Side-chain choices for a minibinder against a CopY family repressor

The site on this bacterial CopY family transcriptional repressor posed a mixed chemical problem. Aromatic and aliphatic side chains, many on loops, lay among charged and hydroxyl-bearing ones, so a binder had to cover greasy surface without leaving polar groups stranded. Every structure and outcome here was computed, and no binding was measured.

Target sequence: MRFFSQYAGLQMPSSSRSTPNELPLPTGAELDILAVLWRLGVATVRSVHDQIGKGRAYTTTMKQMQLMTEKGLLIRSERFGSHVYEPALPKEQTQTQIAGDLLQRAFEGSAKSLLLGALSAQAASPAELAEIHKMIGNFQRGKRKSS

Starting binder, a helical design of 81 residues: STDYEGMSPRELRRVLRQFKRAIQRAAGDPDAVKDPKNPAGRDYRILNVMLRELEGATDPEERRRYKRQLAAALAEVEAAQ

In silico complex, binder last:
Amino acid sequence: MRFFSQYAGLQMPSSSRSTPNELPLPTGAELDILAVLWRLGVATVRSVHDQIGKGRAYTTTMKQMQLMTEKGLLIRSERFGSHVYEPALPKEQTQTQIAGDLLQRAFEGSAKSLLLGALSAQAASPAELAEIHKMIGNFQRGKRKSS
Amino acid sequence: STDYEGMSPRELRRVLRQFKRAIQRAAGDPDAVKDPKNPAGRDYRILNVMLRELEGATDPEERRRYKRQLAAALAEVEAAQ
């Protein structure tokens, strides 16, 4: 019966939980924190704050990271007398979630439009463009990315 | 016992590299330090953050505090081995 509650992941109780399939999408402010943690791997509130907060209060960063932990976006541990945080999901999984949401909400499901928008908004280096070209070719040839 | 508090950041970096290698050998996996399910690998990542904080500190009092914290953490890890 409980398992019957629809998974592609999780059941949906009567509230507006966003766990049926995935964790909630990070807000812009939460993504700033995730970006730091993707670079650091695991960090204290102090380390994250020092990377982000110019003129922001330390306690604001701390509260955001606590709330993100409650939402399931971060994992908190206590080690060496300190609380440390790390992303709950791999970077690529979160990036895929965000891209999928943008595709649906802003680009009418068109990957072409999203890609054109991204390349128009920010110049990619010749090396990065070559990598993107190669990646597109891999999708066409292999569909299976890893064996 | 090891006097980590007497070590320079360069010497502490060497200690962390030795710890990293030990974790990799024990797991038989060069990526063991990145595995979220490997407790020693997570300890390595946290110790590495603490060393970066020490290396970046410009205020002498902060540097001493960070060094004491890192030294205590290394002693704890050593004692658990």

Each variant was compared with the working design, meaning the best one up to that point. Residues belong to the binder unless marked as the target's.

Trial 1 made D43I and R45V in helix 2. D43 had formed a salt bridge with target R79 and touched target F80, while R45 had paired with target E86. According to the structural model, binding decreased sharply, and no reliable pose emerged. Losing both charge pairs was a likely cause, though their shares could not be separated.

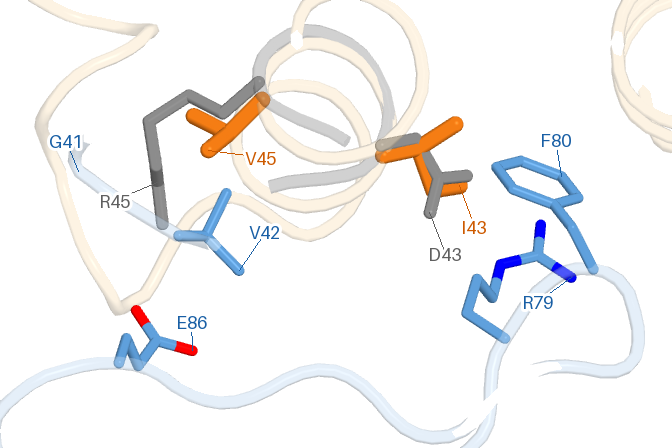
D43I and R45V near target R79, F80 and E86, with old side chains gray, new ones orange and target residues blue. The close-ups each come from a single predicted structure, whose polar contacts are dashed; the text goes by what most predictions agree on, which may be fewer bonds.

Trial 2 made V77L in helix 3, where valine had rested against target F80. Predicted binding went up, and this became the working design. Leucine kept that contact, reached target F3 and made a backbone hydrogen bond to target Q6. P39 and D43 also engaged target Y7, while V49 left target V42. The longer side chain probably helped draw in the target's N-terminal segment.

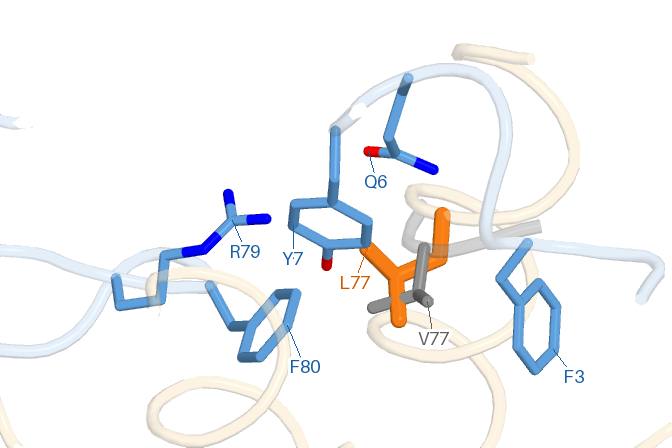
V77L with target F3, Q6, Y7 and F80.

Trial 3 combined K37F, at a loop residue touching target M12, with D43M, where aspartate had bonded to target Y7 and R79. The variant was modelled as a severely compromised binder with no dependable placement. Methionine could not replace the carboxylate's interactions, a plausible cause, although K37F may have contributed.

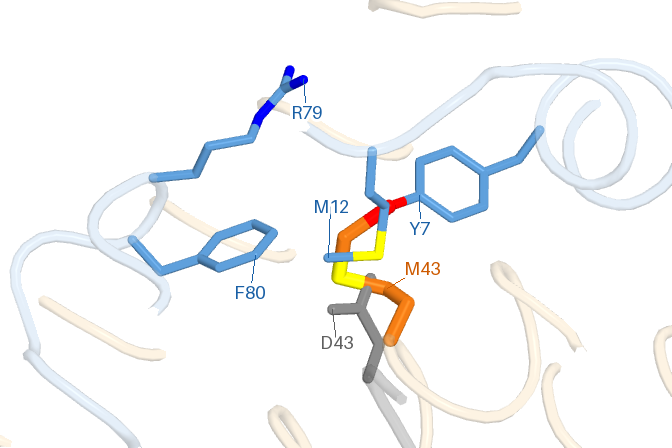
D43M with target Y7, M12, R79 and F80.

Trial 4 made E53R in helix 2 and L74P in helix 3. E53 had hydrogen-bonded to target S47, and L74 had touched target F3. Against the working design, the prediction was far worse, and the complex was uncertain. Proline may have disrupted the helix, and the charge reversal may have added to the damage.

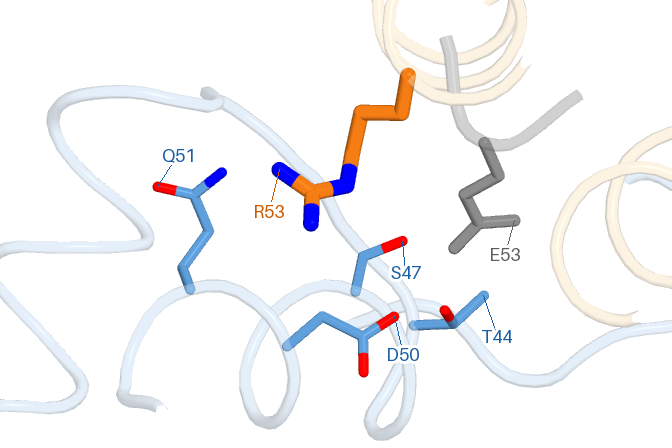
E53R with target T44, S47, D50 and Q51.

Trial 5 paired I23S, at a helix 1 contact with target F4, with E53H, at the hydrogen bond to target S47. According to the model, binding decreased. Serine still touched target F4, but histidine only grazed target S47. A lost hydrogen bond and a smaller hydrophobic surface could each have mattered, as could R42 coming close to the like-charged target R79.

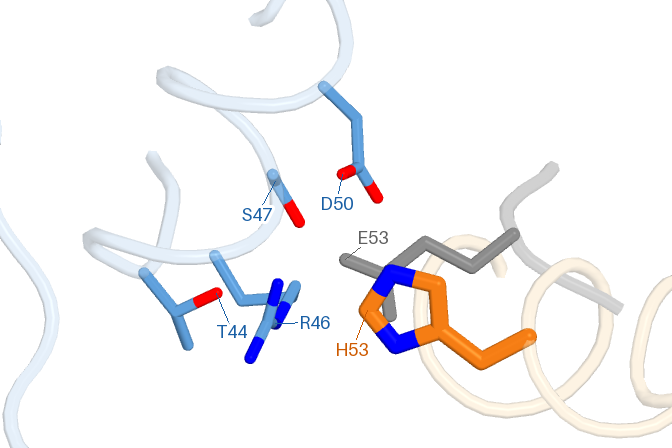
E53H with target T44, R46, S47 and D50.

Trial 6 made I23V and R42P. I23 had lain against target F4, and R42, in helix 2, had bonded to target S77 and E86. Computed binding went down steeply, leaving no trustworthy pose. Proline in a helix seemed a likelier cause than the modest trim to valine, but neither was tested alone.

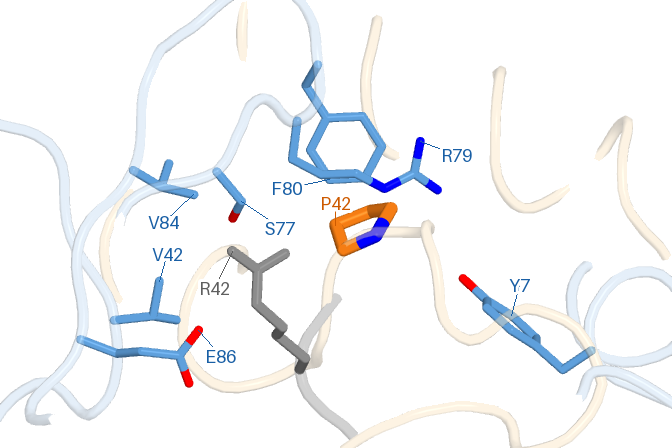
R42P with target S77, R79 and E86.

Trial 7 introduced A40F and I46F in helix 2. A40 had touched target F4 and Y7, and I46 had nestled among target V42, R79, F80 and V84. The variant behaved as a weaker binder in the prediction. Both rings found contacts, but the binder shifted, and P39 and D43 lost target Y7. The added bulk probably did not fit the earlier arrangement.

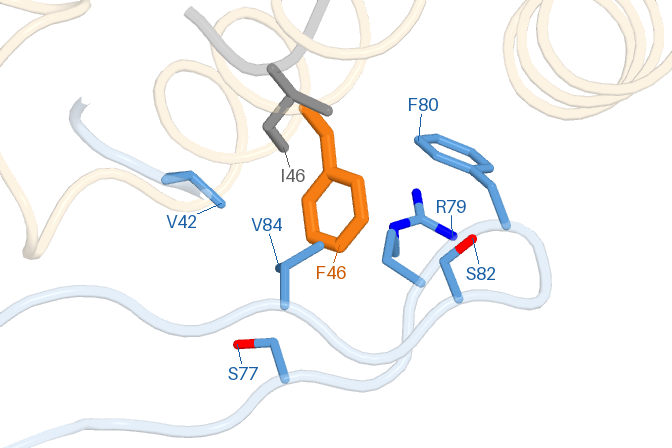
I46F with target V42, R79, F80 and V84.

Trial 8 made K37D and R42Y, changing the contact with target M12 and the bonds to target S77 and E86. Relative to the working design, predicted binding was about equivalent, and the edits were not kept. Aspartate only brushed target M12, while tyrosine still hydrogen-bonded to target S77 and leaned on target R79. The salt bridge from position 42 therefore appeared replaceable.

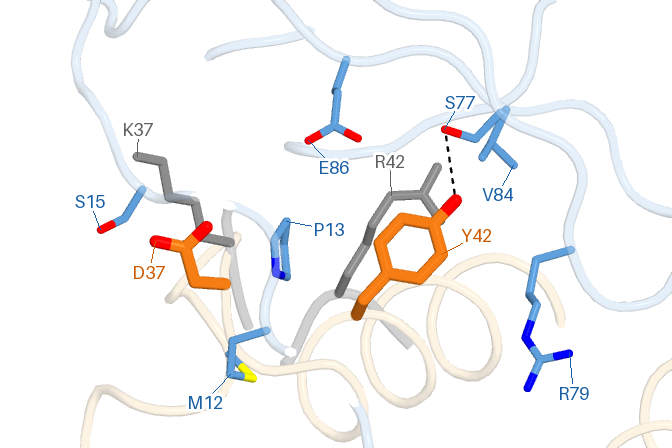
R42Y and K37D with target M12, S77, R79 and E86.

Trial 9 combined K37N with the reversion L77V. K37 had touched target M12, and L77 had reached target F3, Q6 and F80. The model indicated decreased binding. Asparagine held no lasting contact, valine retained only target F80, and the pose moved, separating P39 and D43 from target Y7. This mirrored trial 2 and supported the value of leucine's reach.

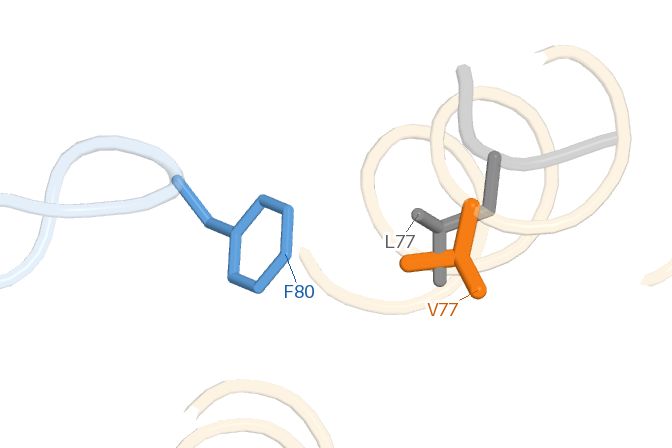
L77V with target F80.

Trial 10 made E76I alone. This helix 3 glutamate had paired with target R79 and lain against target F80. Predicted binding went down. Isoleucine kept the aromatic contact but could not form the salt bridge, suggesting that the charge mattered here. A80 also lost touch with target Q6.

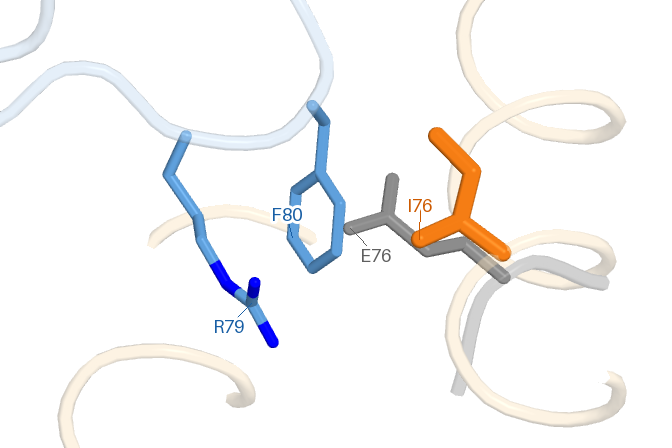
E76I with target R79 and F80.

Trial 11 made P39F in helix 2 and E78F in helix 3, whose partners had been target Y7 and F3, respectively. The variant was modelled as a poorer binder. F39 touched target M12 instead, and F78 stayed on target F3. Giving up the tyrosine contact may have cost something, but the contacts offered no firm explanation.

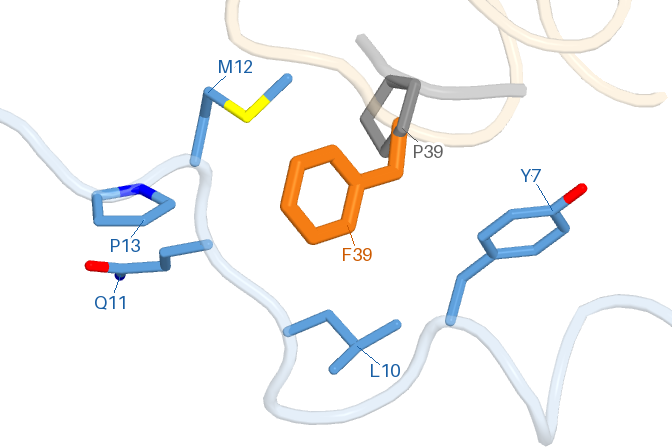
P39F with target Y7, L10 and M12.

Trial 12 paired N38M, at a loop position with no persistent target contact, with E76F, at the glutamate beside target R79 and F80. The prediction came out worse than for the working design. Methionine found no steady partner, and phenylalanine kept only target F80. As in trial 10, the missing salt bridge was the likely reason.

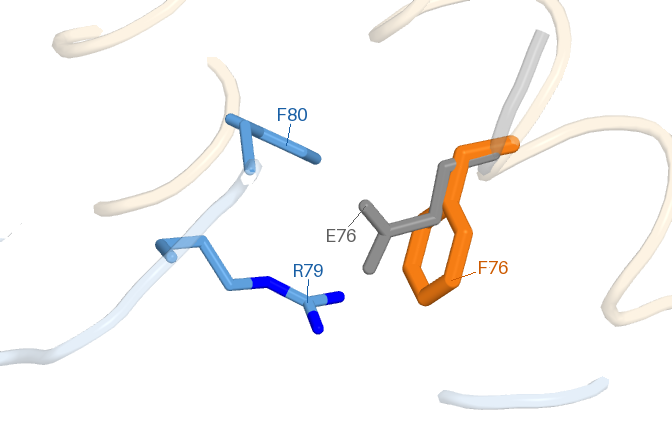
E76F with target R79 and F80.

Trial 13 made R42K and I46N. R42 had bonded to target S77 and E86, and I46 had covered the patch around target V42 and V84. According to the model, binding decreased greatly, with no convincing complex. Since position 42 had accepted tyrosine, suspicion fell more on placing a polar amide against that largely hydrophobic patch.

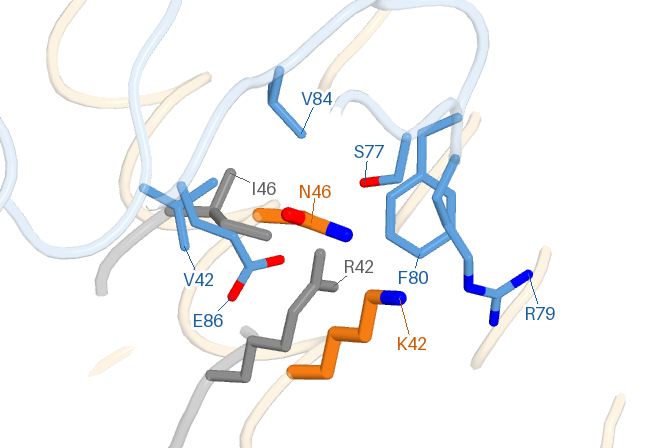
I46N and R42K with target V42, S77, V84 and E86.

Trial 14 made I46W alone, at the isoleucine surrounded by target V42, R79, F80 and V84. Expected binding went far down, and the binder could not be placed reliably. Tryptophan was probably too large, implying that this position needed the right shape as well as hydrophobicity.

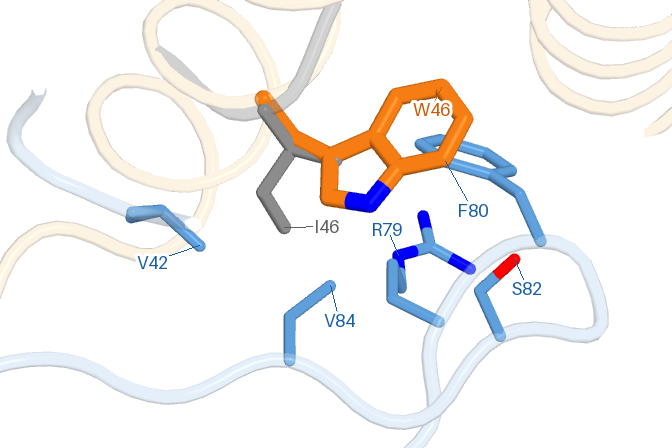
I46W with target V42, R79, F80 and V84.

Trial 15 combined N38M with L74F. N38 had lacked a steady partner, and L74 had touched target F3. The variant behaved as an improved binder in the model, and both edits were carried forward. Neither new residue contacted the target consistently. V49 moved from target L40 to A43, and E53 gained target T44 and R46, while F19 and P39 lost target Y7. The benefit was presumably indirect and could not be assigned to either edit.

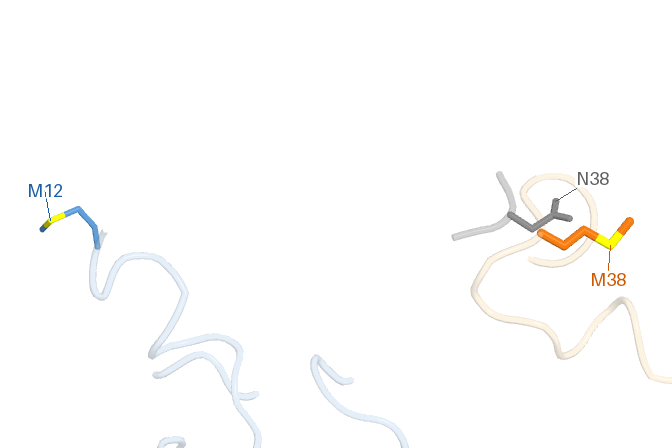
N38M with target M12.

Trial 16 made R45M and L47K in helix 2. R45 had only skimmed target L40, G41 and V42, whereas L47 had pressed against target F80. Compared with the working design, the prediction was far worse and gave no credible pose. A charge beside the aromatic ring was a plausible cause, though removing the arginine could also have hurt.

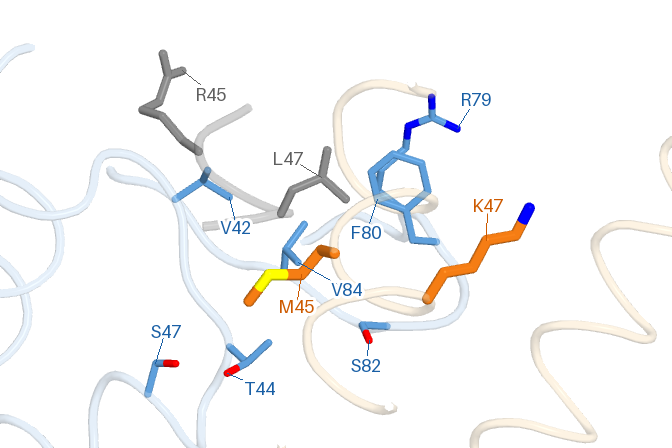
R45M and L47K with target V42, R79 and F80.

Trial 17 made V49Q in helix 2 and Y66L in helix 3. V49 had touched target A43, and Y66 had just reached target R46. According to the model, binding increased, and both edits entered the working design. Glutamine hydrogen-bonded to the backbone of target V42 and T44 and also to target S47, while leucine had no regular contact. The new bonds probably outweighed I46 losing target F80 and E53 losing target S47, although V49Q was never isolated.

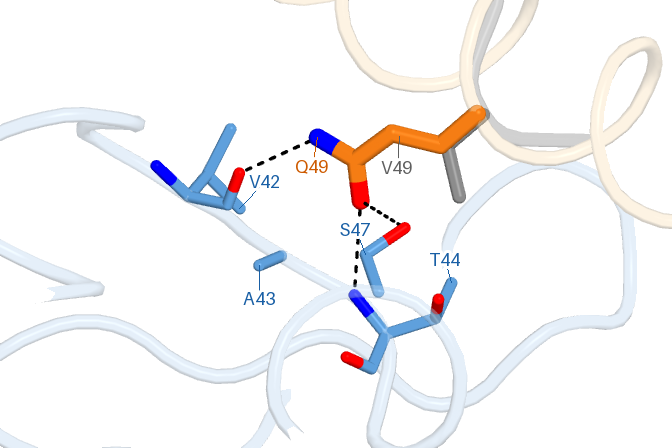
V49Q with target V42, A43, T44 and S47.

Trial 18 made L47W and Q81M. L47 had touched target F80, and the C-terminal Q81 had hydrogen-bonded to the backbone of target R2 and F3. Predicted binding went down heavily. Tryptophan still met target F80, but methionine disengaged, E76 lost its salt bridge and L77 lost target F80. Crowding around that ring and release of the terminus could both have contributed.

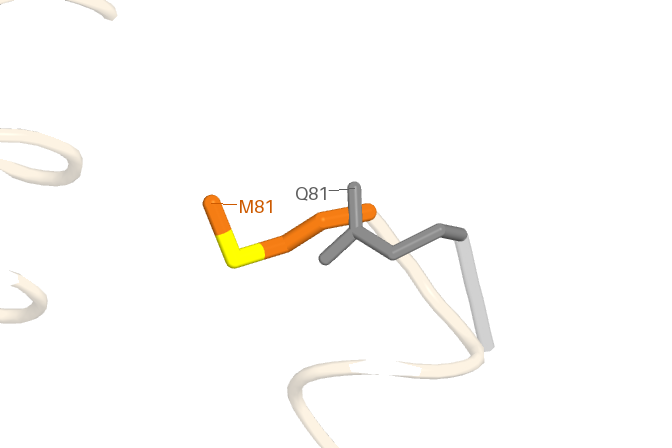
Close-up of the binder edit Q81M.

The best design overall came from trial 17. It carried N38M, V49Q, Y66L, L74F and V77L, and it was predicted to bind far better than the start, with a confidently modelled interface.

Final sequence: STDYEGMSPRELRRVLRQFKRAIQRAAGDPDAVKDPKMPAGRDYRILNQMLRELEGATDPEERRRLKRQLAAAFAELEAAQ

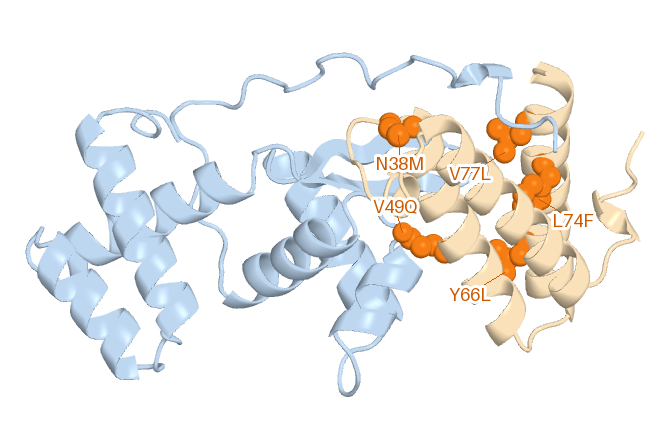
The final complex, with the target pale blue, the binder pale orange and side chains that differ from the start as orange spheres.

The predictions favored medium-sized aliphatic side chains at the center of the interface: isoleucine at 46 against target V42 and V84, leucine at 47 against target F80, and leucine at 77 spanning target F3, Y7 and F80. Around these they favored acids at 43 and 76 to pair with target R79, and hydrogen-bonding side chains at 42, 49, 53 and 81, with glutamine at 49 reaching the target's backbone. The evidence was cleanest for positions 46, 76 and 77, which were edited alone. The rest came from paired edits, including M38 and F74, whose role remained unexplained.

The modelled results argued against proline within the helices, large aromatics or polar groups at 46 and 47, and hydrophobic replacements for the acids facing target R79.